Mutating a minibinder against a four helix bundle protein

The target was a four helix bundle protein from Candidatus Peribacteria: MHIRMHEKLIVWQESHKLCVWVYQLTGKFPDRERFGLITQMQRASFSVSANIAEGNRRRTTRDKIRFLNISAASLEEVHSGFFLAKDLQYISLEEFHKTDIFINRVSYLLMRFTIALKNV

The starting design was a minibinder of 73 residues: SLIDFLFDIASDADIDTVEGLDEFFGAMKILMHKDIKKAKEKGDKKTAEKLTRIYNSLEEAYKAKRKILKKKQ

The site lay mostly along one target helix, from Leu93 to Ile115. One end was rich in polar side chains (Glu94, His97, Lys98, Asp100 and Asn104), with Ile101 among them, while the other offered the broader nonpolar surfaces of Tyr108, Leu109, Met111 and Ile115, alongside Arg112. The binder's third helix ran the length of this stretch, its second gathered around the target's Tyr108, and its first reached across to the target's Arg4 and Ile10.

All structures and binding effects described here were computed, not measured. Each step made one mutation in the parent, meaning the best design up to that point.

1. Histidine went in place of Met32, a residue of the binder's second helix that rested against the target's Tyr108. Introduced into the binder, it gave a predicted affinity that was severely compromised. The variant could not be placed on the target with confidence, so there were no new contacts to read. Possibly a rigid, polar ring could not stand in for a flexible, nonpolar chain beside the tyrosine.

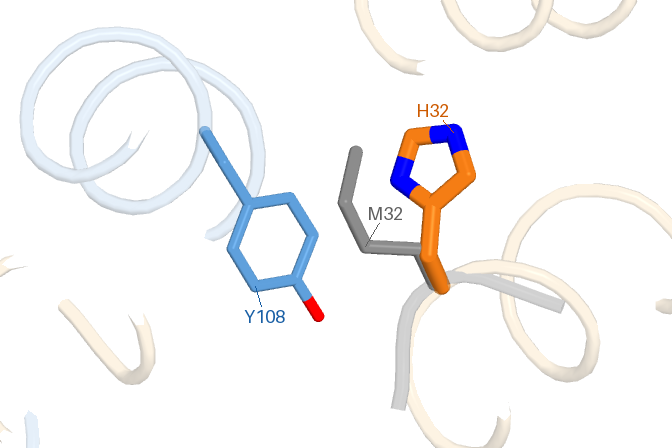
Histidine in place of Met32 near the target's Tyr108, laid onto the parent's pose, with the old side chain gray, the new one orange and target residues blue. Each close-up shows one of several predicted models, with close polar atoms joined by dashes; the discussion ignores those that don't recur across predictions.

2. Tryptophan was tried in place of Leu21, which sat in the second helix and only grazed the target's Ile101. This variant of the parent was predicted to be a much weaker binder, and it yielded no reliable model of the complex. So faint a contact hardly explained the loss. The leucine may have mattered to the binder's own packing, in a way a bulky double ring could not reproduce.

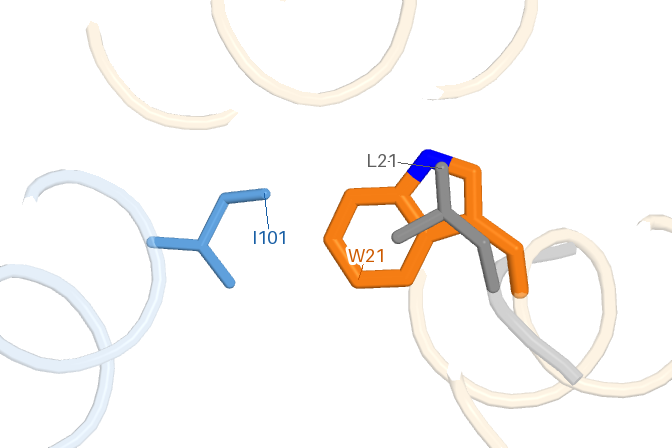
Tryptophan in place of Leu21, with the target's Ile101.

3. Threonine went in place of Leu58, which lay in the third helix against the target's Ile101 and Asn104. In terms of predicted binding, this was an improvement, and the variant became the parent. Thr58 kept only the contact with Asn104, while the binder's loop residue Ile15 settled onto Ile101. A compact, branched, partly polar side chain probably suited the asparagine and let the neighboring surfaces fit more closely.

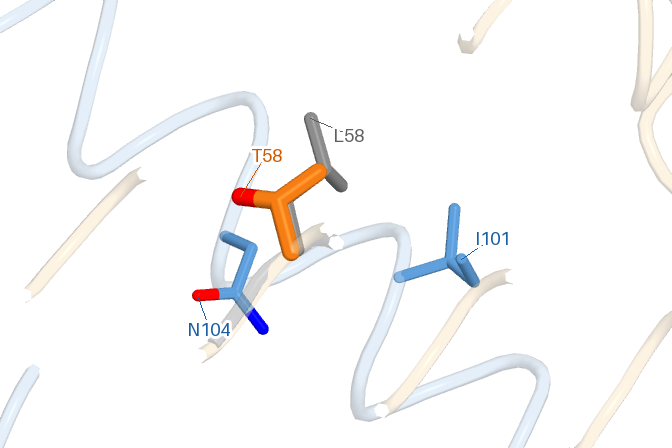
Threonine in place of Leu58, with the target's Ile101 and Asn104.

4. Glutamine went in place of Leu31, a second-helix residue that leaned on the target's Tyr108 and hydrogen-bonded to it through the backbone. Next to the parent, the variant was predicted to bind worse. Gln31 kept both interactions and reached the target's Arg112, but the binder's Leu51 and Ile54 came away from the target's Ile115 and Met111, respectively. A polar amide may have unsettled this largely nonpolar patch.

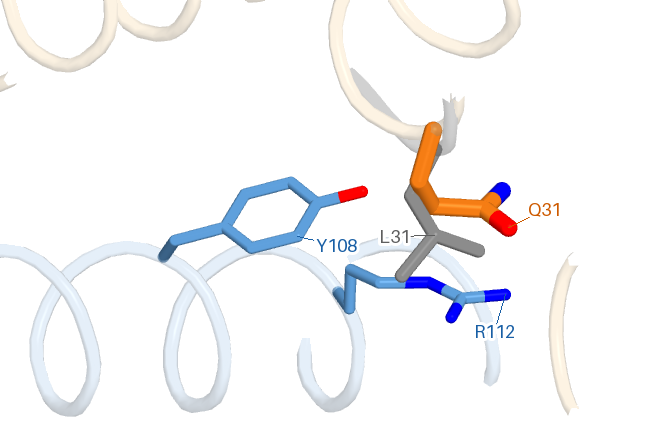
Glutamine in place of Leu31, with the target's Tyr108 and Arg112.

5. Glutamate in place of Lys42 reversed a charge in the second helix, where the lysine just brushed the target's Asn119. What this did to predicted binding was leave it about as it was, so the parent stayed. Glu42 found no lasting partner on the target, which suggested a position too peripheral for its charge to matter.

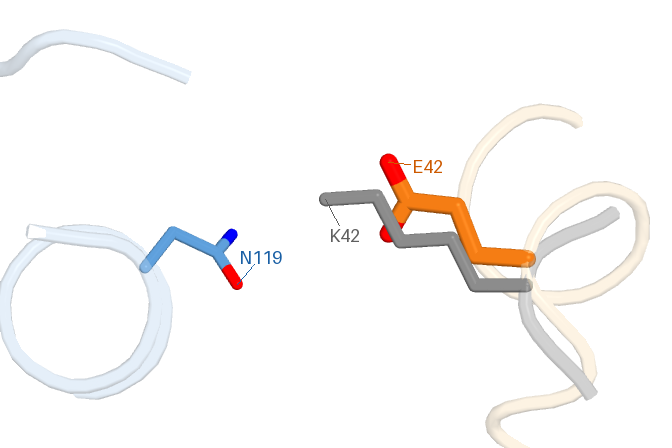
Glutamate in place of Lys42, with the target's Asn119.

6. Threonine went in place of Ala64, a third-helix residue in contact with the target's His97. Predicted binding stayed roughly put, and the mutation was not kept. Thr64 met the same histidine, apparently with room to spare. Elsewhere, the binder gained a salt bridge to the target's Arg4 and lost one to Arg112, among other shifts with no clear net effect.

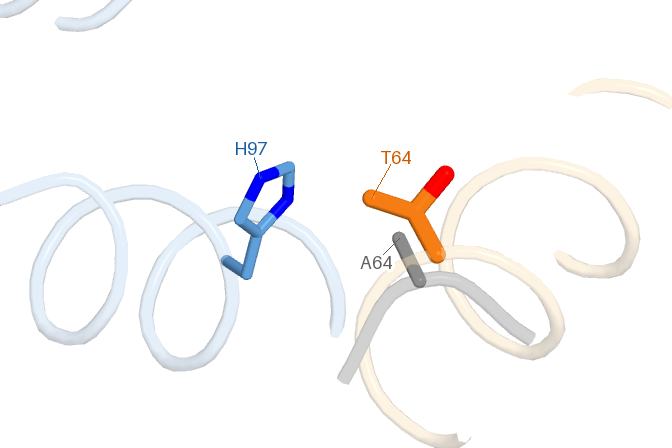
Threonine in place of Ala64, with the target's His97.

7. Serine in place of Ala61 added a hydroxyl where the third helix met the target's Asp100 and Ile101. Introduced into the binder, it gave a greatly improved predicted affinity and was carried forward. Ser61 retained those contacts and hydrogen-bonded to the target's His97 and Asp100, and the binder's Ser57 also gained a bond to Asp100. The hydroxyl probably satisfied polar groups that a methyl could only cover, outweighing some lost packing around the target's Met111 and Ile115.

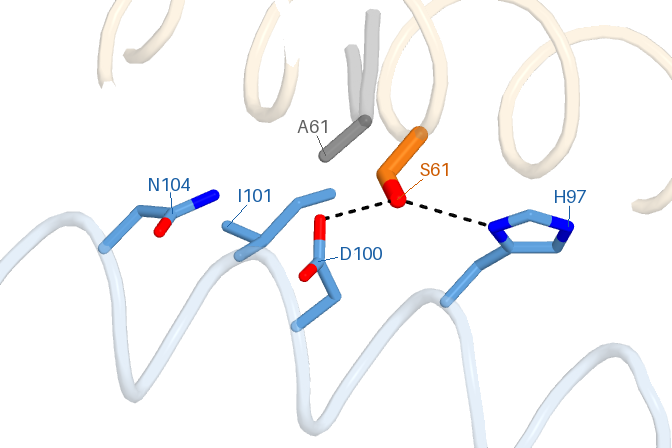
Serine in place of Ala61, with the target's His97, Asp100, Ile101 and Asn104.

8. Leucine went in place of Ile68, which lay against the target's Glu94 toward the end of the binder's third helix. The variant was predicted to be about as effective a binder as the parent, which was retained. Leu68 made the same contact, so the branching of the side chain seemed to matter little here.

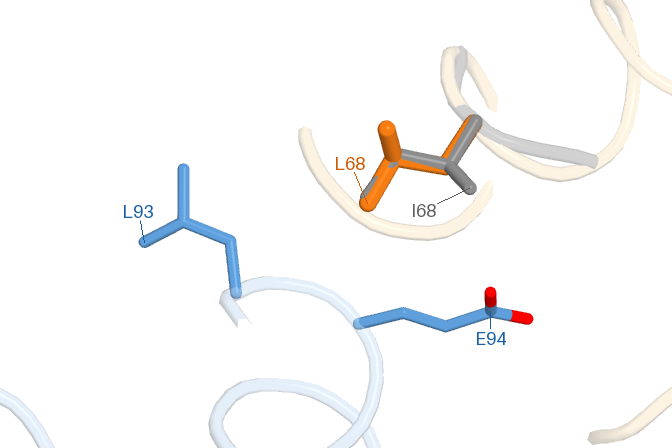
Leucine in place of Ile68, with the target's Leu93 and Glu94.

9. Glutamine was tried in place of Leu21, the binder residue at the fringe of the target's Ile101. In terms of predicted binding, this was a large step backward. Gln21 still skimmed Ile101 and the interface changed little, so the contacts did not explain the result. With both a bulky and a polar replacement faring badly, a role for leucine in holding the binder's helices together seemed plausible.

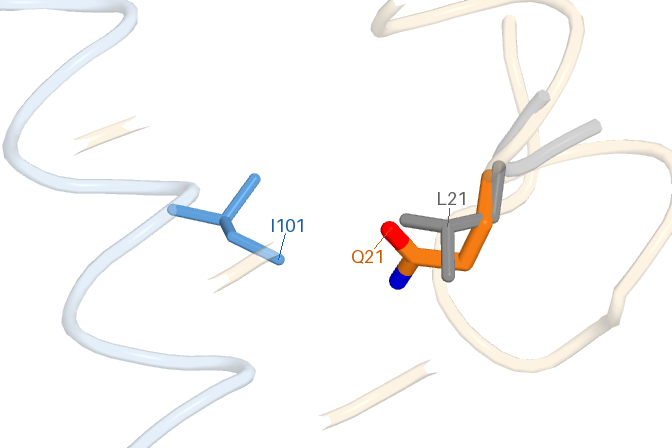
Glutamine in place of Leu21, with the target's Ile101.

10. Isoleucine went in place of Ser11, a first-helix residue in glancing contact with the target's Ile10, Glu14, Arg105 and Leu109. Next to the parent, the variant bound better in the prediction, and it became the new parent. Ile11 packed against Glu14, although a few contacts elsewhere slipped, including that of the binder's Phe24 with Arg105. The larger side chain probably filled space that serine had left open along the glutamate's carbon chain.

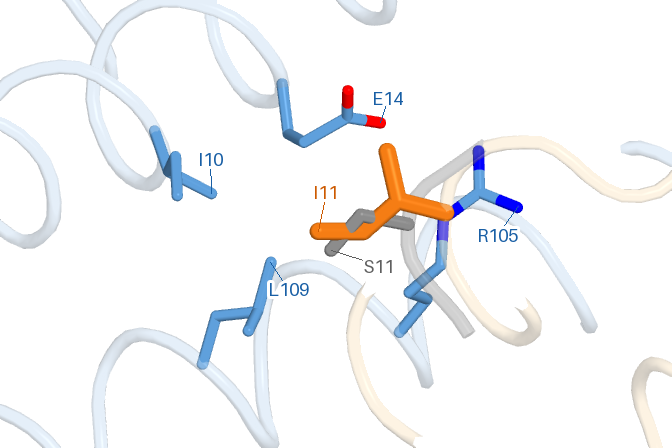
Isoleucine in place of Ser11, with the target's Ile10, Glu14, Arg105 and Leu109.

11. Isoleucine in place of Ala64 put more bulk where the binder touched the target's His97. Its effect on computed binding was to leave it essentially unchanged, and alanine stayed. Ile64 reached the target's Leu93 as well as His97. As with threonine, the position seemed to accept a larger residue without rewarding it.

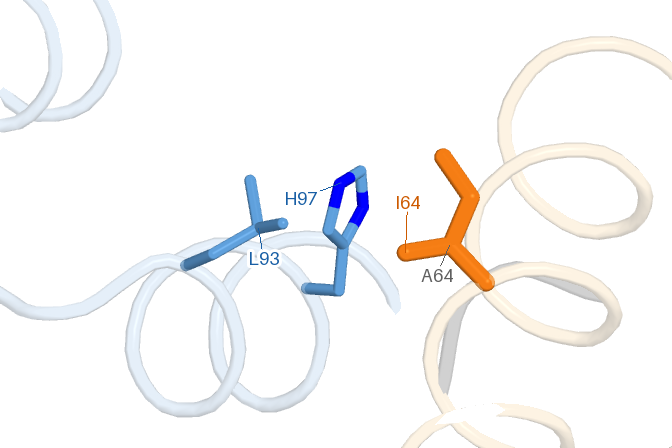
Isoleucine in place of Ala64, with the target's Leu93 and His97.

12. Lysine went in place of Phe7, whose ring extended from the first helix onto the target's Tyr108, Leu109 and Arg112. Predicted binding went down. Lys7 lay against the target's Ile10 instead, and the binder lost both the salt bridge from Asp4 to the target's Arg4 and the backbone hydrogen bond from Ala10 to the target's Arg105. A slender, charged chain probably could not cover the patch as the ring had.

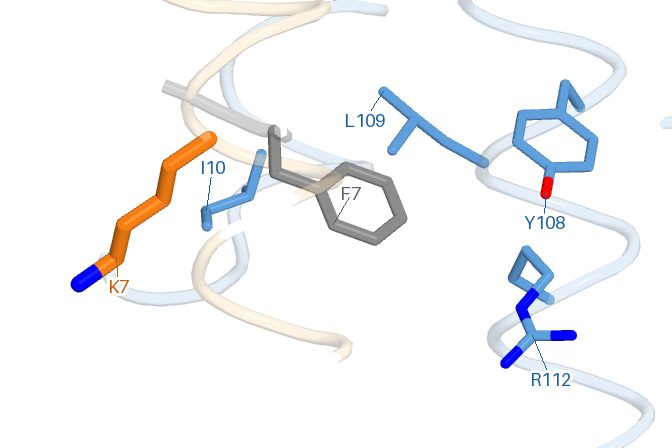
Lysine in place of Phe7, with the target's Ile10, Tyr108, Leu109 and Arg112.

13. Glutamate went in place of Leu31, the binder's leucine beside the target's Tyr108. The mutation gave a predicted affinity that was compromised. Glu31 formed a salt bridge with the target's Arg112 and still touched Tyr108, but its backbone hydrogen bond was gone, and the binder's Phe7 parted from Arg112. Taken with glutamine, this suggested that a nonpolar side chain was worth more here than an added polar contact.

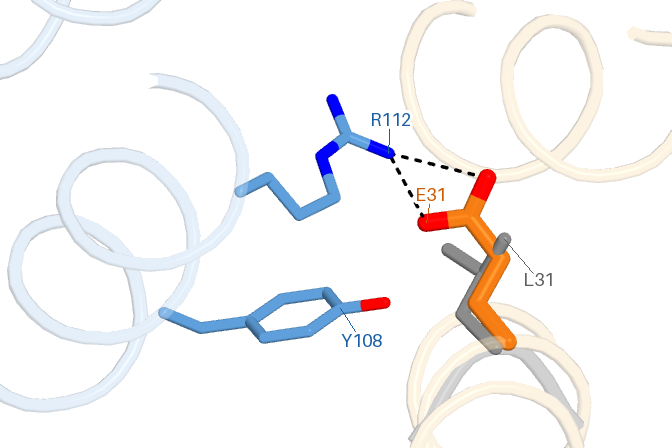
Glutamate in place of Leu31, with the target's Tyr108 and Arg112.

14. Tyrosine was tried in place of Met32, another of the binder's contacts with the target's Tyr108. As a variant of the parent, it was a weaker binder in the prediction. Tyr32 still met Tyr108, while the binder's Ile54 lost touch with the target's Ser107. Like histidine, the stiff ring may have fitted less well than a pliable methionine.

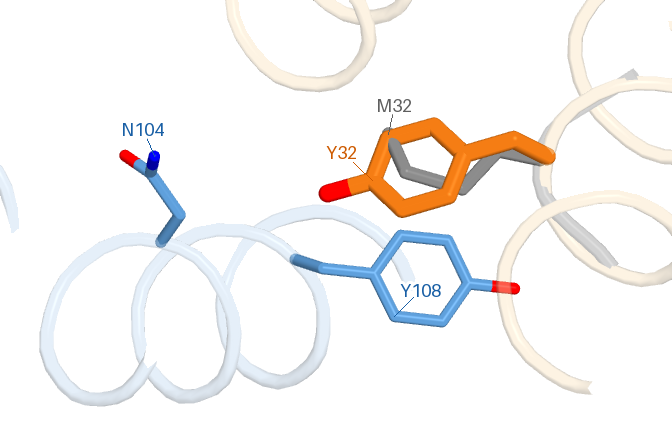
Tyrosine in place of Met32, with the target's Asn104 and Tyr108.

15. Arginine in place of Lys42 preserved the binder's positive charge near the target's Asn119. In terms of modelled binding, it was neither a clear gain nor a clear loss, and it was not adopted. Arg42 made only a faint contact with the target's Ile115, as might be expected at the rim of the interface.

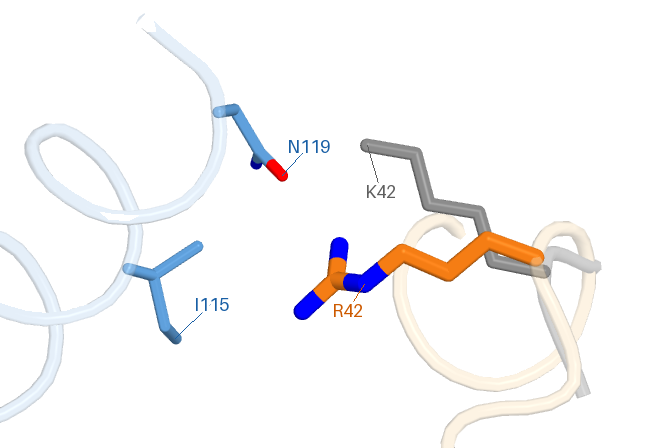
Arginine in place of Lys42, with the target's Ile115 and Asn119.

16. Serine went in place of Thr58, which in this parent hydrogen-bonded to the target's Asn104. Next to the parent, the variant was expected to bind worse. Ser58 touched Asn104 without that bond, and the binder's Ala10 lost its backbone bond to the target's Arg105. Threonine's methyl group may have filled space and helped aim the hydroxyl, so being small and polar was apparently not enough.

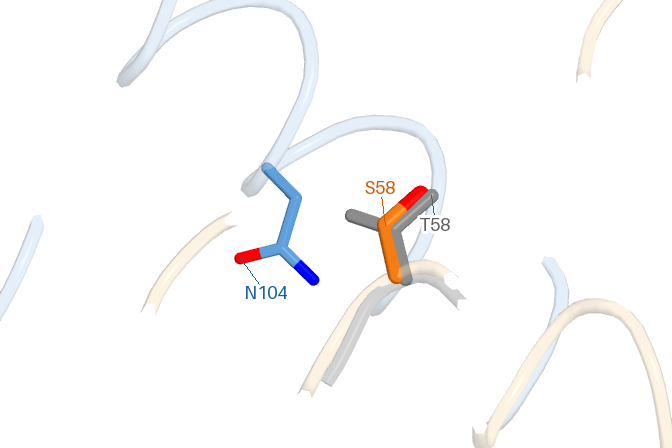
Serine in place of Thr58, with the target's Asn104.

17. Leucine in place of Lys42 removed the charge from the binder side chain that brushed the target's Asn119. This left predicted binding much as it was, and lysine remained. Leu42 had no persistent contact with the target. Acidic, basic and nonpolar residues had now behaved alike here, probably because none engaged the target firmly.

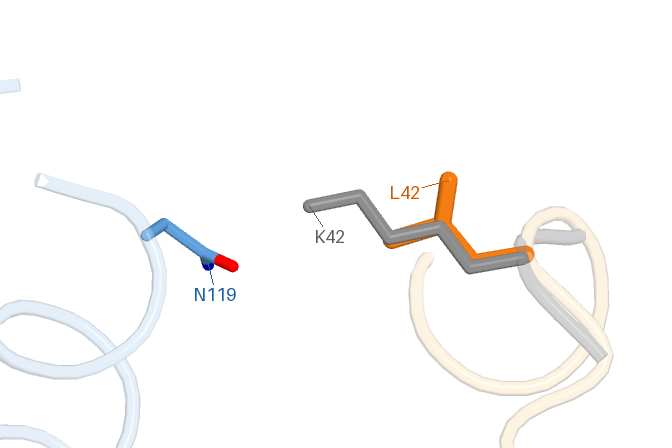
Leucine in place of Lys42, with the target's Asn119.

18. Valine went in place of Phe24, which reached from the second helix to the target's Ile101. Computed binding went down. Val24 made no stable contact with the target, and the binder's Ile15 shifted from Ile101 to the target's Lys98. Valine was probably too short to span the gap, leaving the nonpolar Ile101 less well covered.

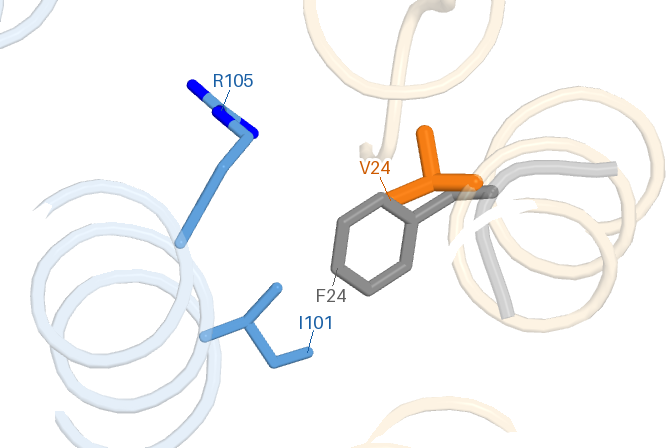
Valine in place of Phe24, with the target's Ile101 and Arg105.

19. Aspartate went in place of Phe7, the binder's ring on the target's Tyr108, Leu109 and Arg112. Introduced into the binder, it gave a reduced predicted affinity. Asp7 only grazed the target's Ile10 and formed no salt bridge with Arg112, and the first helix again lost its links to the target's Arg4 and Arg105. Since either charge had cost binding, the missing ring was the likely cause.

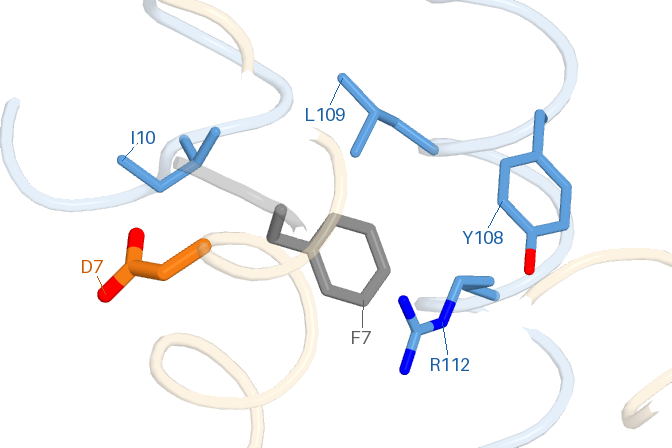
Aspartate in place of Phe7, with the target's Ile10, Tyr108, Leu109 and Arg112.

The best design overall was the one made in step 10: SLIDFLFDIAIDADIDTVEGLDEFFGAMKILMHKDIKKAKEKGDKKTAEKLTRIYNSTEESYKAKRKILKKKQ

It carried threonine in place of Leu58, serine in place of Ala61 and isoleucine in place of Ser11. Its interface was modelled with confidence, and it was predicted to bind far better than the starting design.

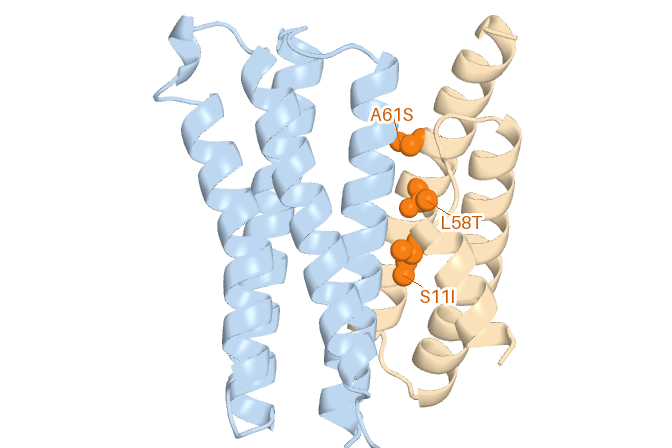
The whole final complex, with the target pale blue, the binder pale orange and the binder's Ile11, Thr58 and Ser61 side chains as orange spheres.

Against the target's polar His97, Asp100 and Asn104, the predictions favored small hydroxyl-bearing residues on the binder: serine at 61, which brought the largest gain, and threonine at 58 over either leucine or serine. Elsewhere they favored nonpolar cover, with the binder's Phe7, Leu31 and Met32 around the target's Tyr108, Phe24 on the target's Ile101, and Ile11 against the target's Glu14. Salt bridges from the binder's Asp4, Asp16, Asp35, Lys65 and Lys72 also lined the modelled interface, though no step tested them directly.

The predictions argued against a charge at binder position 7, a polar side chain at 31 even when it made a salt bridge, a ring at 32 and a short side chain at 24. They also strongly favored keeping the binder's Leu21, however little of the target it touched. Binder positions 42, 64 and 68 tolerated every replacement tried, with no predicted gain from any of them.